# Interface changes in a minibinder against a YdeI/OmpD-associated protein

Target, a bacterial bacteriocin-protection protein of the YdeI/OmpD-associated family: MARALDTLPVLDPVTRPAWRAWLAAHHTQPTGIWLTLYKKAHGPGYLNYAEAVEEALCFGWIDSLPRKGDAVCYQLYFSPRKPGSVWSALNKRRVAALQAANLLYPAGQAKIDAARQDGSWAALDAVDALELPPDLAAAFAENEAARQHFAAFPPGVRKQILQQLAAAKRPETRRQRIMRIVEKAARNERLV

Starting binder, 63 residues: EDEYDFDDYGYSLSDYFASIIYYEYSDDVKEDFLEWYVDNAYKEPLYIDNLHELFERFKEETA

Folding the sequences together gives this model.
């Protein structure tokens, strides 16, 4: 079934200054848009992915879903960052650099301030540090083989597993993921 | 219900992509993944739960 966002407007490929100008004029709208980006082989002189994300952050917007375009382009959904949206170390570094360069709009700064206030700014710090949340640690305490296998997984695999657990907003979903993590780890299986 | 759509729950692809990949892949690799996805896997809706699997498939198919 088609999602409501599938019918939102499409913006044709633009330069970086034109993308910034669009955001400056429209960033207060409540819904997002599909930004058309040239694929790497076809896009010299046009906005690329990293540039699109950096400009969006200046205005409190985020990238999300990719969508099929044509042979030379694809589309990427950009929308206002929602309350509670978690911040990666990469995007924290991006906004710090943008802030130092005086490129952050008030709306971009407001999203950072809100994230600090509601805890979403720091929410991934433990995952980035590969720290076990207490409920997972307790479950591993009851299954030594699972604990030992998990600790031996490559750090990237452990981070991925911890991130998927952190993404579970519902307590029942989180509990089920912990059970599956421990079950798979007991069998020395990485992916859940 | 237990699966999350990125836009429904306020997760950004760039935040989630960077956070789940231990080695902190370059923007080139992320762009390559996005292009691979839209060309090869676009009929599979992208969720938080399948991003890692899709990225691993991308690496295997483009190795």
């Amino acid at each position: 079934m088609a999602r409501a966002l599938d019918t939102l407007p499409v913006l044709d490929p633009v330069t970086r200054p034109a993308w910034r100008a669009w955001l400056a004029a429209h960033h207060t709208q409540p819904t997002g848009i599909w930004l058309t980006l040239y694929k790497k082989a076809h896009g010299p002189g046009y906005l690329n992915y990293a540039e699109a994300v950096e400009e969006a952050l200046c205005f409190g917007w985020i990238d999300s879903l990719p969508r099929k375009g044509d042979a030379v382009c694809y589309q990427l959904y950009f929308s206002p960052r929602k309350p509670g949206s978690v911040w990666s170390a990469l995007n924290k570094r991006r906004v710090a650099a943008l802030q130092a360069a005086n490129l952050l709009y008030p709306a971009g700064q407001a999203k950072i301030d809100a994230a600090r206030q509601d805890g979403s700014w720091a929410a991934l710090d433990a995952v980035d540090a590969l720290e076990l949340p207490p409920d997972l640690a307790a479950a591993f305490a009851e299954n030594e083989a699972a604990r030992q296998h998990f600790a031996a997984f490559p750090p990237g695999v452990r981070k991925q597993i911890l991130q998927q657990l952190a993404a579970a907003k519902r307590p029942e979903t989180r509990r089920q993921r912990i059970m599956r993590i421990v079950e798979k780890a007991a069998r020395n299986e990485r992916l859940v | 219900e237990d699966e999350y759509d990125f836009d429904d729950y306020g997760y950004s692809l760039s935040d989630y992509f960077a956070s789940i990949i231990y080695y902190e892949y370059s923007d080139d690799v992320k762009e390559d993944f996005l292009e691979w996805y839209v060309d090869n896997a676009y009929k599979e809706p992208l969720y938080i739960d399948n991003l890692h699997e899709l990225f691993e498939r991308f690496k295997e198919e483009t190795a």

The site combines exposed packing surfaces with many basic side chains. The binder's first helix sits among target Asp63, Ser88, Asn91 and Gln163. Its second helix lies across target Tyr49, Pro66 and Tyr74, its third meets target Gln160, and its N-terminal loop runs past target Leu65 and Lys82.

All structures and binding effects described here are computed estimates that await experimental confirmation. Each candidate changes binder residues in the current lead, which is initially the starting design.

## The N-terminal loop and the second and third helices

Candidate 1 has threonine in place of Asp7, methionine in place of Glu31 and histidine in place of Tyr37. Its predicted affinity is lower than that of the current lead. Thr7 adds packing against target Leu65, but Met31 loses the hydrogen bond to the backbone of target Tyr49, and His37 only grazes target Pro66. Binder Asp28 also loses its salt bridge to target Lys40, suggesting a less well anchored second helix.

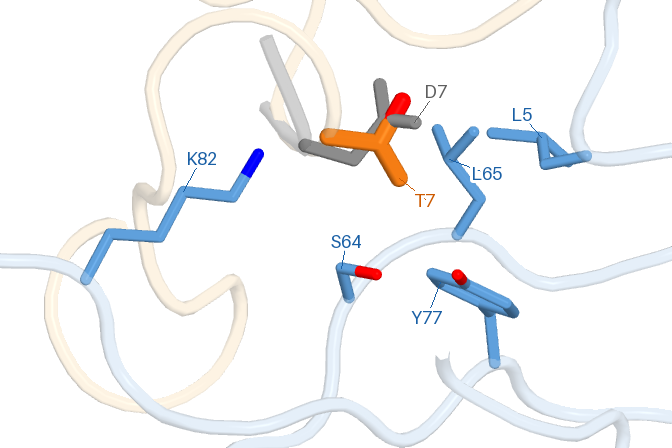
Threonine (orange) in place of Asp7 (gray), with target Leu5, Leu65, Tyr77 and Lys82 in blue. Each close-up shows one of several predicted models, with close polar atoms joined by dashes; only those that persist from model to model count as bonds in the text.

Candidate 2 has isoleucine in place of Lys30 and tyrosine in place of His52. Predicted binding is stronger, and this becomes the current lead. Ile30 still rests on target Tyr49 but no longer holds a positive charge near target Arg94. In the third helix, Tyr52 keeps contact with target Gln160 and reaches target Val192. Relief of repulsion and broader packing are both plausible contributors.

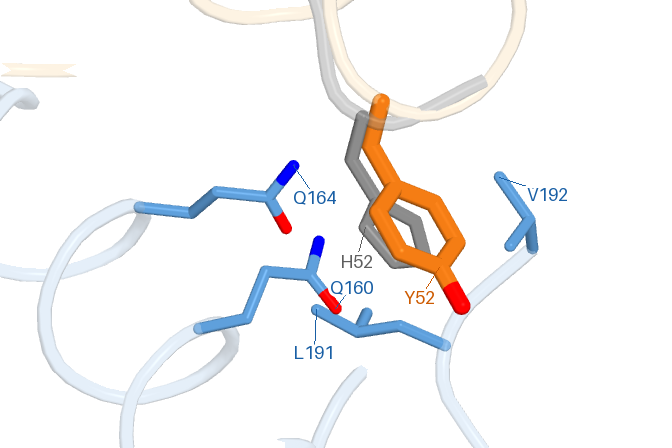
Tyrosine in place of His52, with target Gln160, Gln164 and Val192.

In candidate 3, asparagine in place of Asp2, proline in place of Asp7 and asparagine in place of Tyr9 roughly conserve predicted affinity. The loop gives up salt bridges to target Arg170 and Lys82, along with packing against target Lys169. Nonpolar contact between Pro7 and target Leu5 and Leu65 may compensate. The changes are not kept.

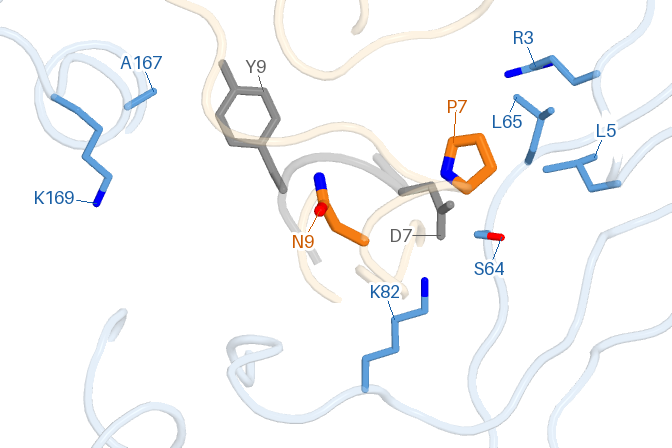
Proline in place of Asp7 and asparagine in place of Tyr9, with target Leu5, Leu65, Lys82 and Lys169.

Candidate 4 has phenylalanine in place of Tyr23, alanine in place of Leu34 and tyrosine in place of Glu35. Its computed affinity is lower than the current lead's. Phe23 leaves target Gly156, and the short Ala34 no longer reaches target Tyr49. Tyr35 hydrogen-bonds to the backbone of target Tyr38 and Lys39 instead of Lys40. Thinner hydrophobic packing is a possible cause, although no change is tested alone.

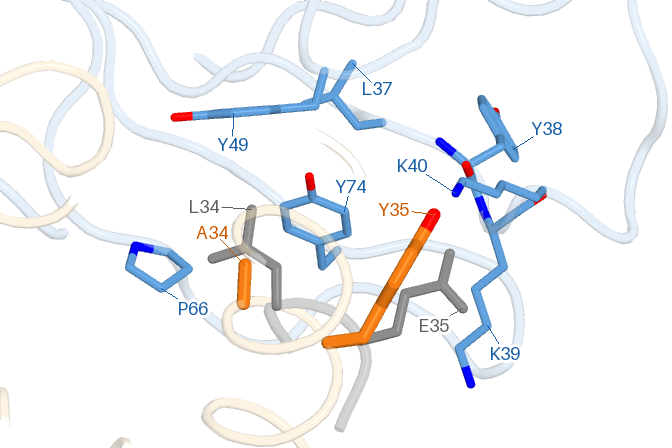
Tyrosine in place of Glu35 and alanine in place of Leu34, with target Tyr38, Lys39, Tyr49 and Tyr74.

Candidate 5 has isoleucine in place of Leu46 and leucine in place of Tyr52. Modelled binding is about the same, so the current lead stands. Ile46, in a loop, retains contact with target Pro66, while Leu52 covers target Gln160 and Val192 and adds Gln164. This surface appears not to require an aromatic ring.

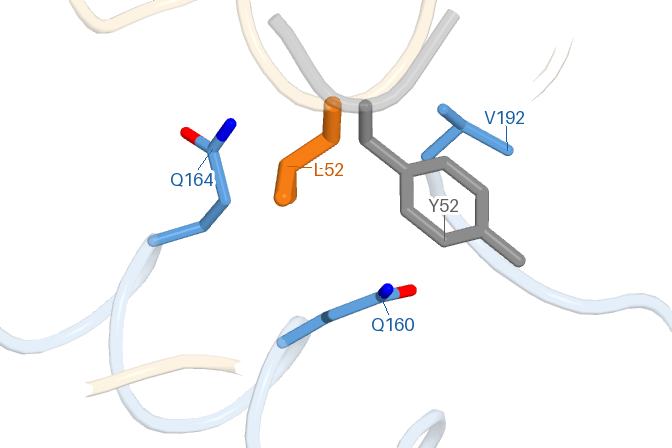
Leucine in place of Tyr52, with target Gln160, Gln164 and Val192.

In candidate 6, tyrosines in place of Ile30 and Glu31 leave predicted affinity largely conserved and are not adopted. Both rings lie against target Tyr49, although position 31 loses its hydrogen bond to that residue's backbone and its packing with target Lys40. Position 30 seems to accept uncharged side chains of quite different shapes.

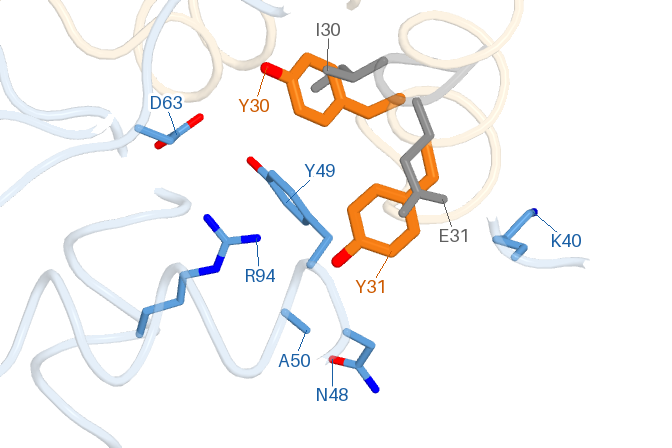
Tyrosines in place of Ile30 and Glu31, with target Lys40, Tyr49 and Arg94.

## The loops and the third helix

Candidate 7 has tryptophan in place of Tyr9 and leucine in place of Tyr52. Its predicted affinity is similar to that of the current lead, which stays. Despite its larger ring, Trp9 only brushes target Lys169, against which tyrosine packs. Leu52 holds target Gln160 and exchanges target Val192 for Val157, another nonpolar partner.

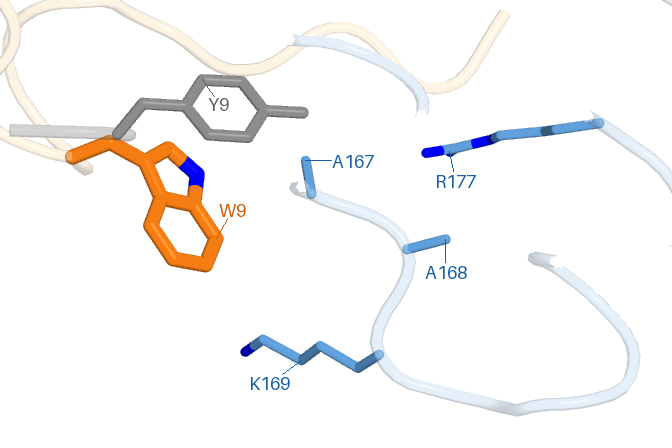
Tryptophan in place of Tyr9, with target Ala167, Lys169 and Arg177.

Candidate 8 has glutamate in place of Asp8 and glycine in place of Tyr23. Computed binding is essentially unchanged, and neither change is retained. Asp8 has no persistent partner, and the longer Glu8 scarcely reaches target Lys82. Gly23 forfeits packing with target Gly156, suggesting that this contact contributes little.

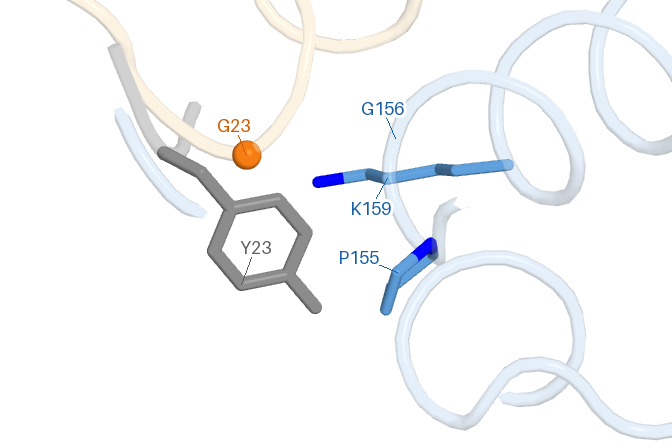
Glycine in place of Tyr23, with target Pro155, Gly156 and Lys159.

In candidate 9, asparagine in place of Asp49 and lysine in place of Tyr52 give a comparable predicted affinity, leaving the current lead in place. Position 49 loses its salt bridge to target Arg177, and position 52 its packing with target Gln160 and Val192. The contacts do not explain why these losses cost so little.

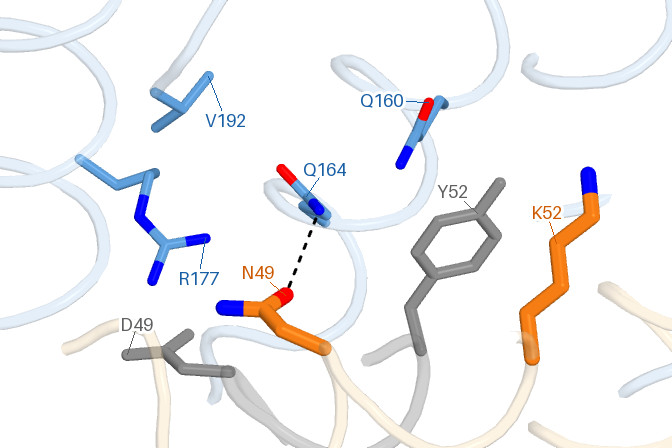
Lysine in place of Tyr52 and asparagine in place of Asp49, with target Gln160, Arg177 and Val192.

## The first helix and surrounding contacts

Candidate 10 has glutamine in place of Asp8, glutamate in place of Ser14 and histidine in place of Tyr16. Its modelled affinity is close to the current lead's, and it is set aside. The Gln8 backbone hydrogen-bonds to target Lys82, and His16 trades packing against target Gln163 for a hydrogen bond. Glu14 forms a salt bridge with target Arg94 but loses serine's side-chain hydrogen bonds to target Asp63 and Asn91. Its negative charge also lies near that aspartate, so gains and penalties may cancel.

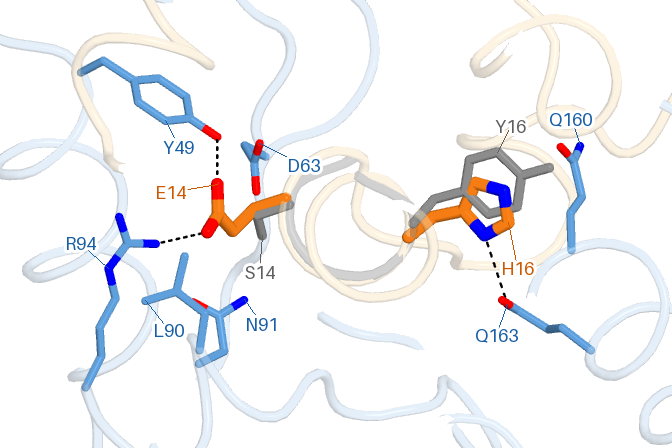
Glutamate in place of Ser14 and histidine in place of Tyr16, with target Asp63, Asn91, Arg94 and Gln163.

Candidate 11 has glutamate in place of Asp7 and serines in place of Tyr16 and Asp27. Predicted binding is about the same, and the current lead stays. Glu7 keeps the salt bridge to target Lys82 while its longer side chain meets target Leu5 and Tyr77. Possibly offsetting this, Ser16 makes little contact with target Gln163, and Ser27 offers target Arg94 a hydrogen bond instead of a salt bridge.

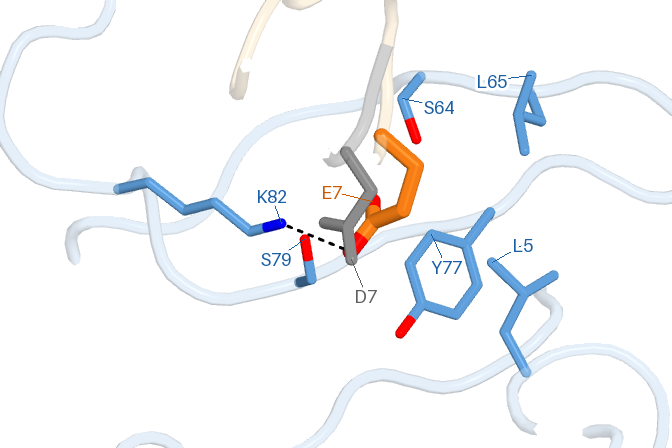
Glutamate in place of Asp7, with target Leu5, Tyr77 and Lys82.

In candidate 12, tryptophan in place of Phe6, phenylalanine in place of Tyr9 and leucine in place of Asp32 broadly conserve computed affinity and are not carried forward. Trp6 gains hydrophobic contact with target Leu65, whereas Phe9 leaves target Lys169 and the uncharged Leu32 cannot form a salt bridge with target Lys40. These effects may balance, or each may be small.

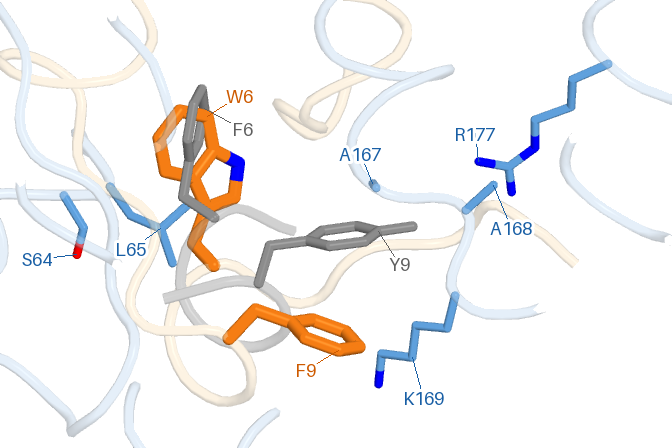
Phenylalanine in place of Tyr9 and tryptophan in place of Phe6, with target Ser64, Leu65 and Lys169.

Candidate 13 has aspartate in place of Tyr9, isoleucine in place of Leu13 and phenylalanine in place of Tyr52. Its predicted affinity roughly matches that of the current lead, which is retained. Asp9 hardly engages target Lys169 despite their opposite charges. Ile13 gains contact with target Tyr49 but loses the main-chain hydrogen bond to target Asp63. Phe52 rests on target Gln160 and Gln164, suggesting that the tyrosine hydroxyl is dispensable.

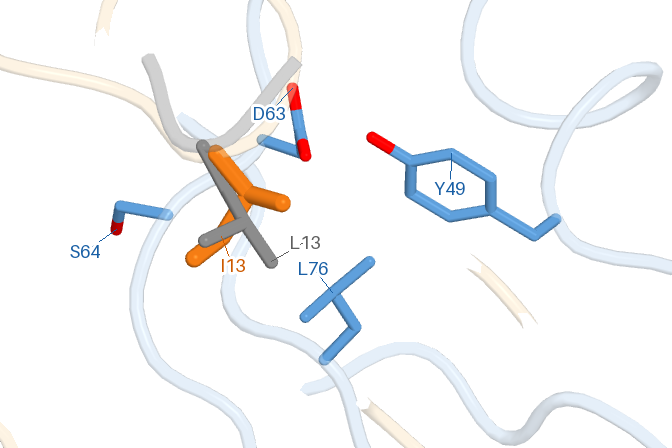
Isoleucine in place of Leu13, with target Tyr49, Asp63 and Ser64.

Candidate 14 has asparagine in place of Asp8, leucine in place of Asp39 and phenylalanine in place of Leu46. Expected binding is much the same, so the changes are dropped. Position 8 still lacks a stable partner. The Phe46 ring spans target Leu65 as well as Pro66, perhaps making up for the salt bridge lost between position 39 and target Lys39.

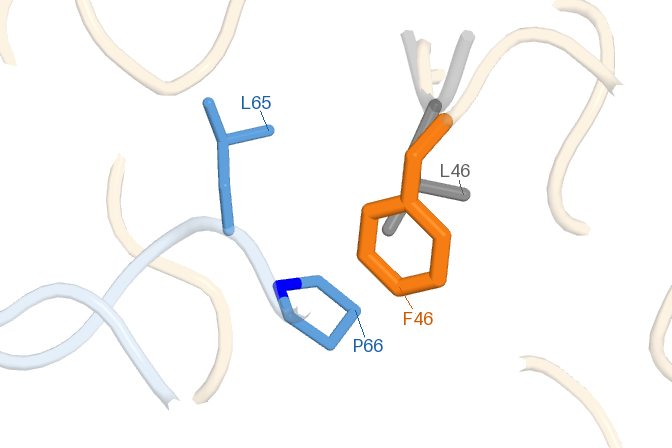
Phenylalanine in place of Leu46, with target Leu65 and Pro66.

In candidate 15, glutamate in place of Asp7, isoleucine in place of Leu13 and serine in place of Tyr16 improve predicted affinity, making this the current lead. Glu7 keeps its bonds to target Lys82 and packs against target Leu5, Leu65 and Tyr77. Ile13 stays on target Ser64 without the main-chain bond to target Asp63, and Ser16 exchanges packing with target Gln163 for a backbone hydrogen bond. Between them, binder Ser14 gains contact with target Val53 and backbone hydrogen bonds to target Tyr49 and Ser88. Each change appears in an earlier candidate without a net gain, so the benefit may depend on their combination reseating the first helix.

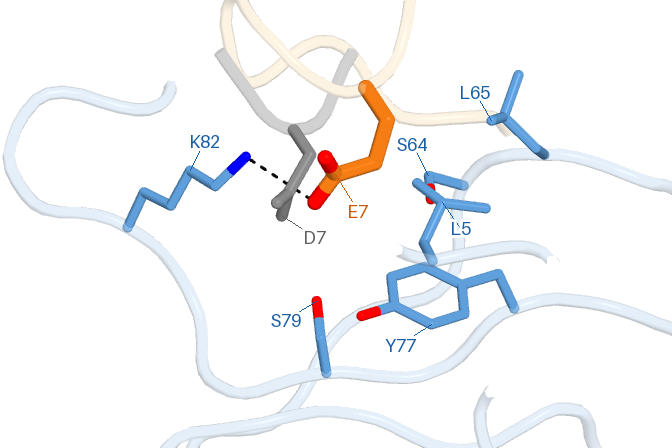
Glutamate in place of Asp7, with target Leu5, Leu65, Tyr77 and Lys82.

Candidate 16 has glutamate in place of Asp2 and glycine in place of Ala18. Its predicted affinity is lower than the current lead's. The salt bridge from position 2 moves from target Arg180 to Arg177, and position 18 makes only marginal contact before or after. However, binder Ser14 loses packing with target Val53 and backbone hydrogen bonds to target Tyr49 and Asn91. Glycine, a poor helix former, may loosen the first helix.

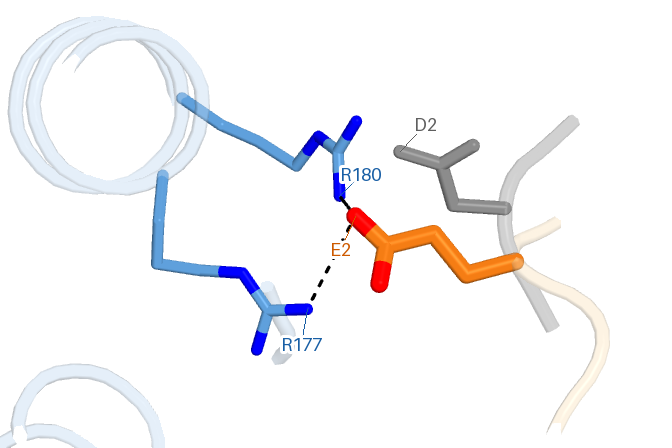
Glutamate in place of Asp2, with target Arg177 and Arg180.

## The whole interface

Candidate 15 is the best design overall, with a confidently modelled interface and far better predicted binding than the start. It carries Ile30 and Tyr52 from candidate 2, together with Glu7, Ile13 and Ser16.

Final sequence: EDEYDFEDYGYSISDSFASIIYYEYSDDVIEDFLEWYVDNAYKEPLYIDNLYELFERFKEETA

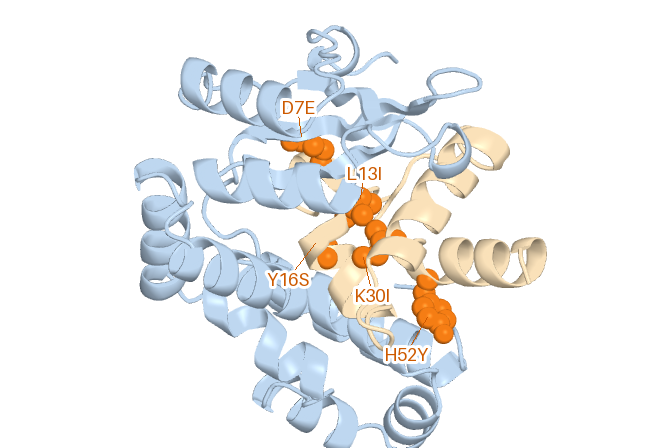
The final complex, with the target pale blue, the binder pale orange and side chains that differ from the start as orange spheres.

The predictions favor a polar anchor on the first helix. Binder Ser14 hydrogen-bonds to target Asp63 and Asn91, and binder Asp15 engages target Arg81, Ser88 and Asn91, although no candidate tests Asp15. The preferred neighbors are a branched Ile13 and a small Ser16, combined with a Glu7 that both pairs with target Lys82 and packs nearby.

On the second helix, the predictions favor an uncharged side chain at position 30, near target Arg94, and substantial hydrophobic ones at 34, 37 and 38, over the patch formed by target Tyr49, Pro66 and Tyr74. Acidic residues around this patch complement target Lys39, Lys40 and Arg94, though individual salt bridges appear expendable. Binder positions 8, 9, 46 and 52 tolerate varied side chains. The changes to avoid, each inferred from candidates with several changes, are smaller side chains at 34 or 37 and glycine at 18 within the first helix.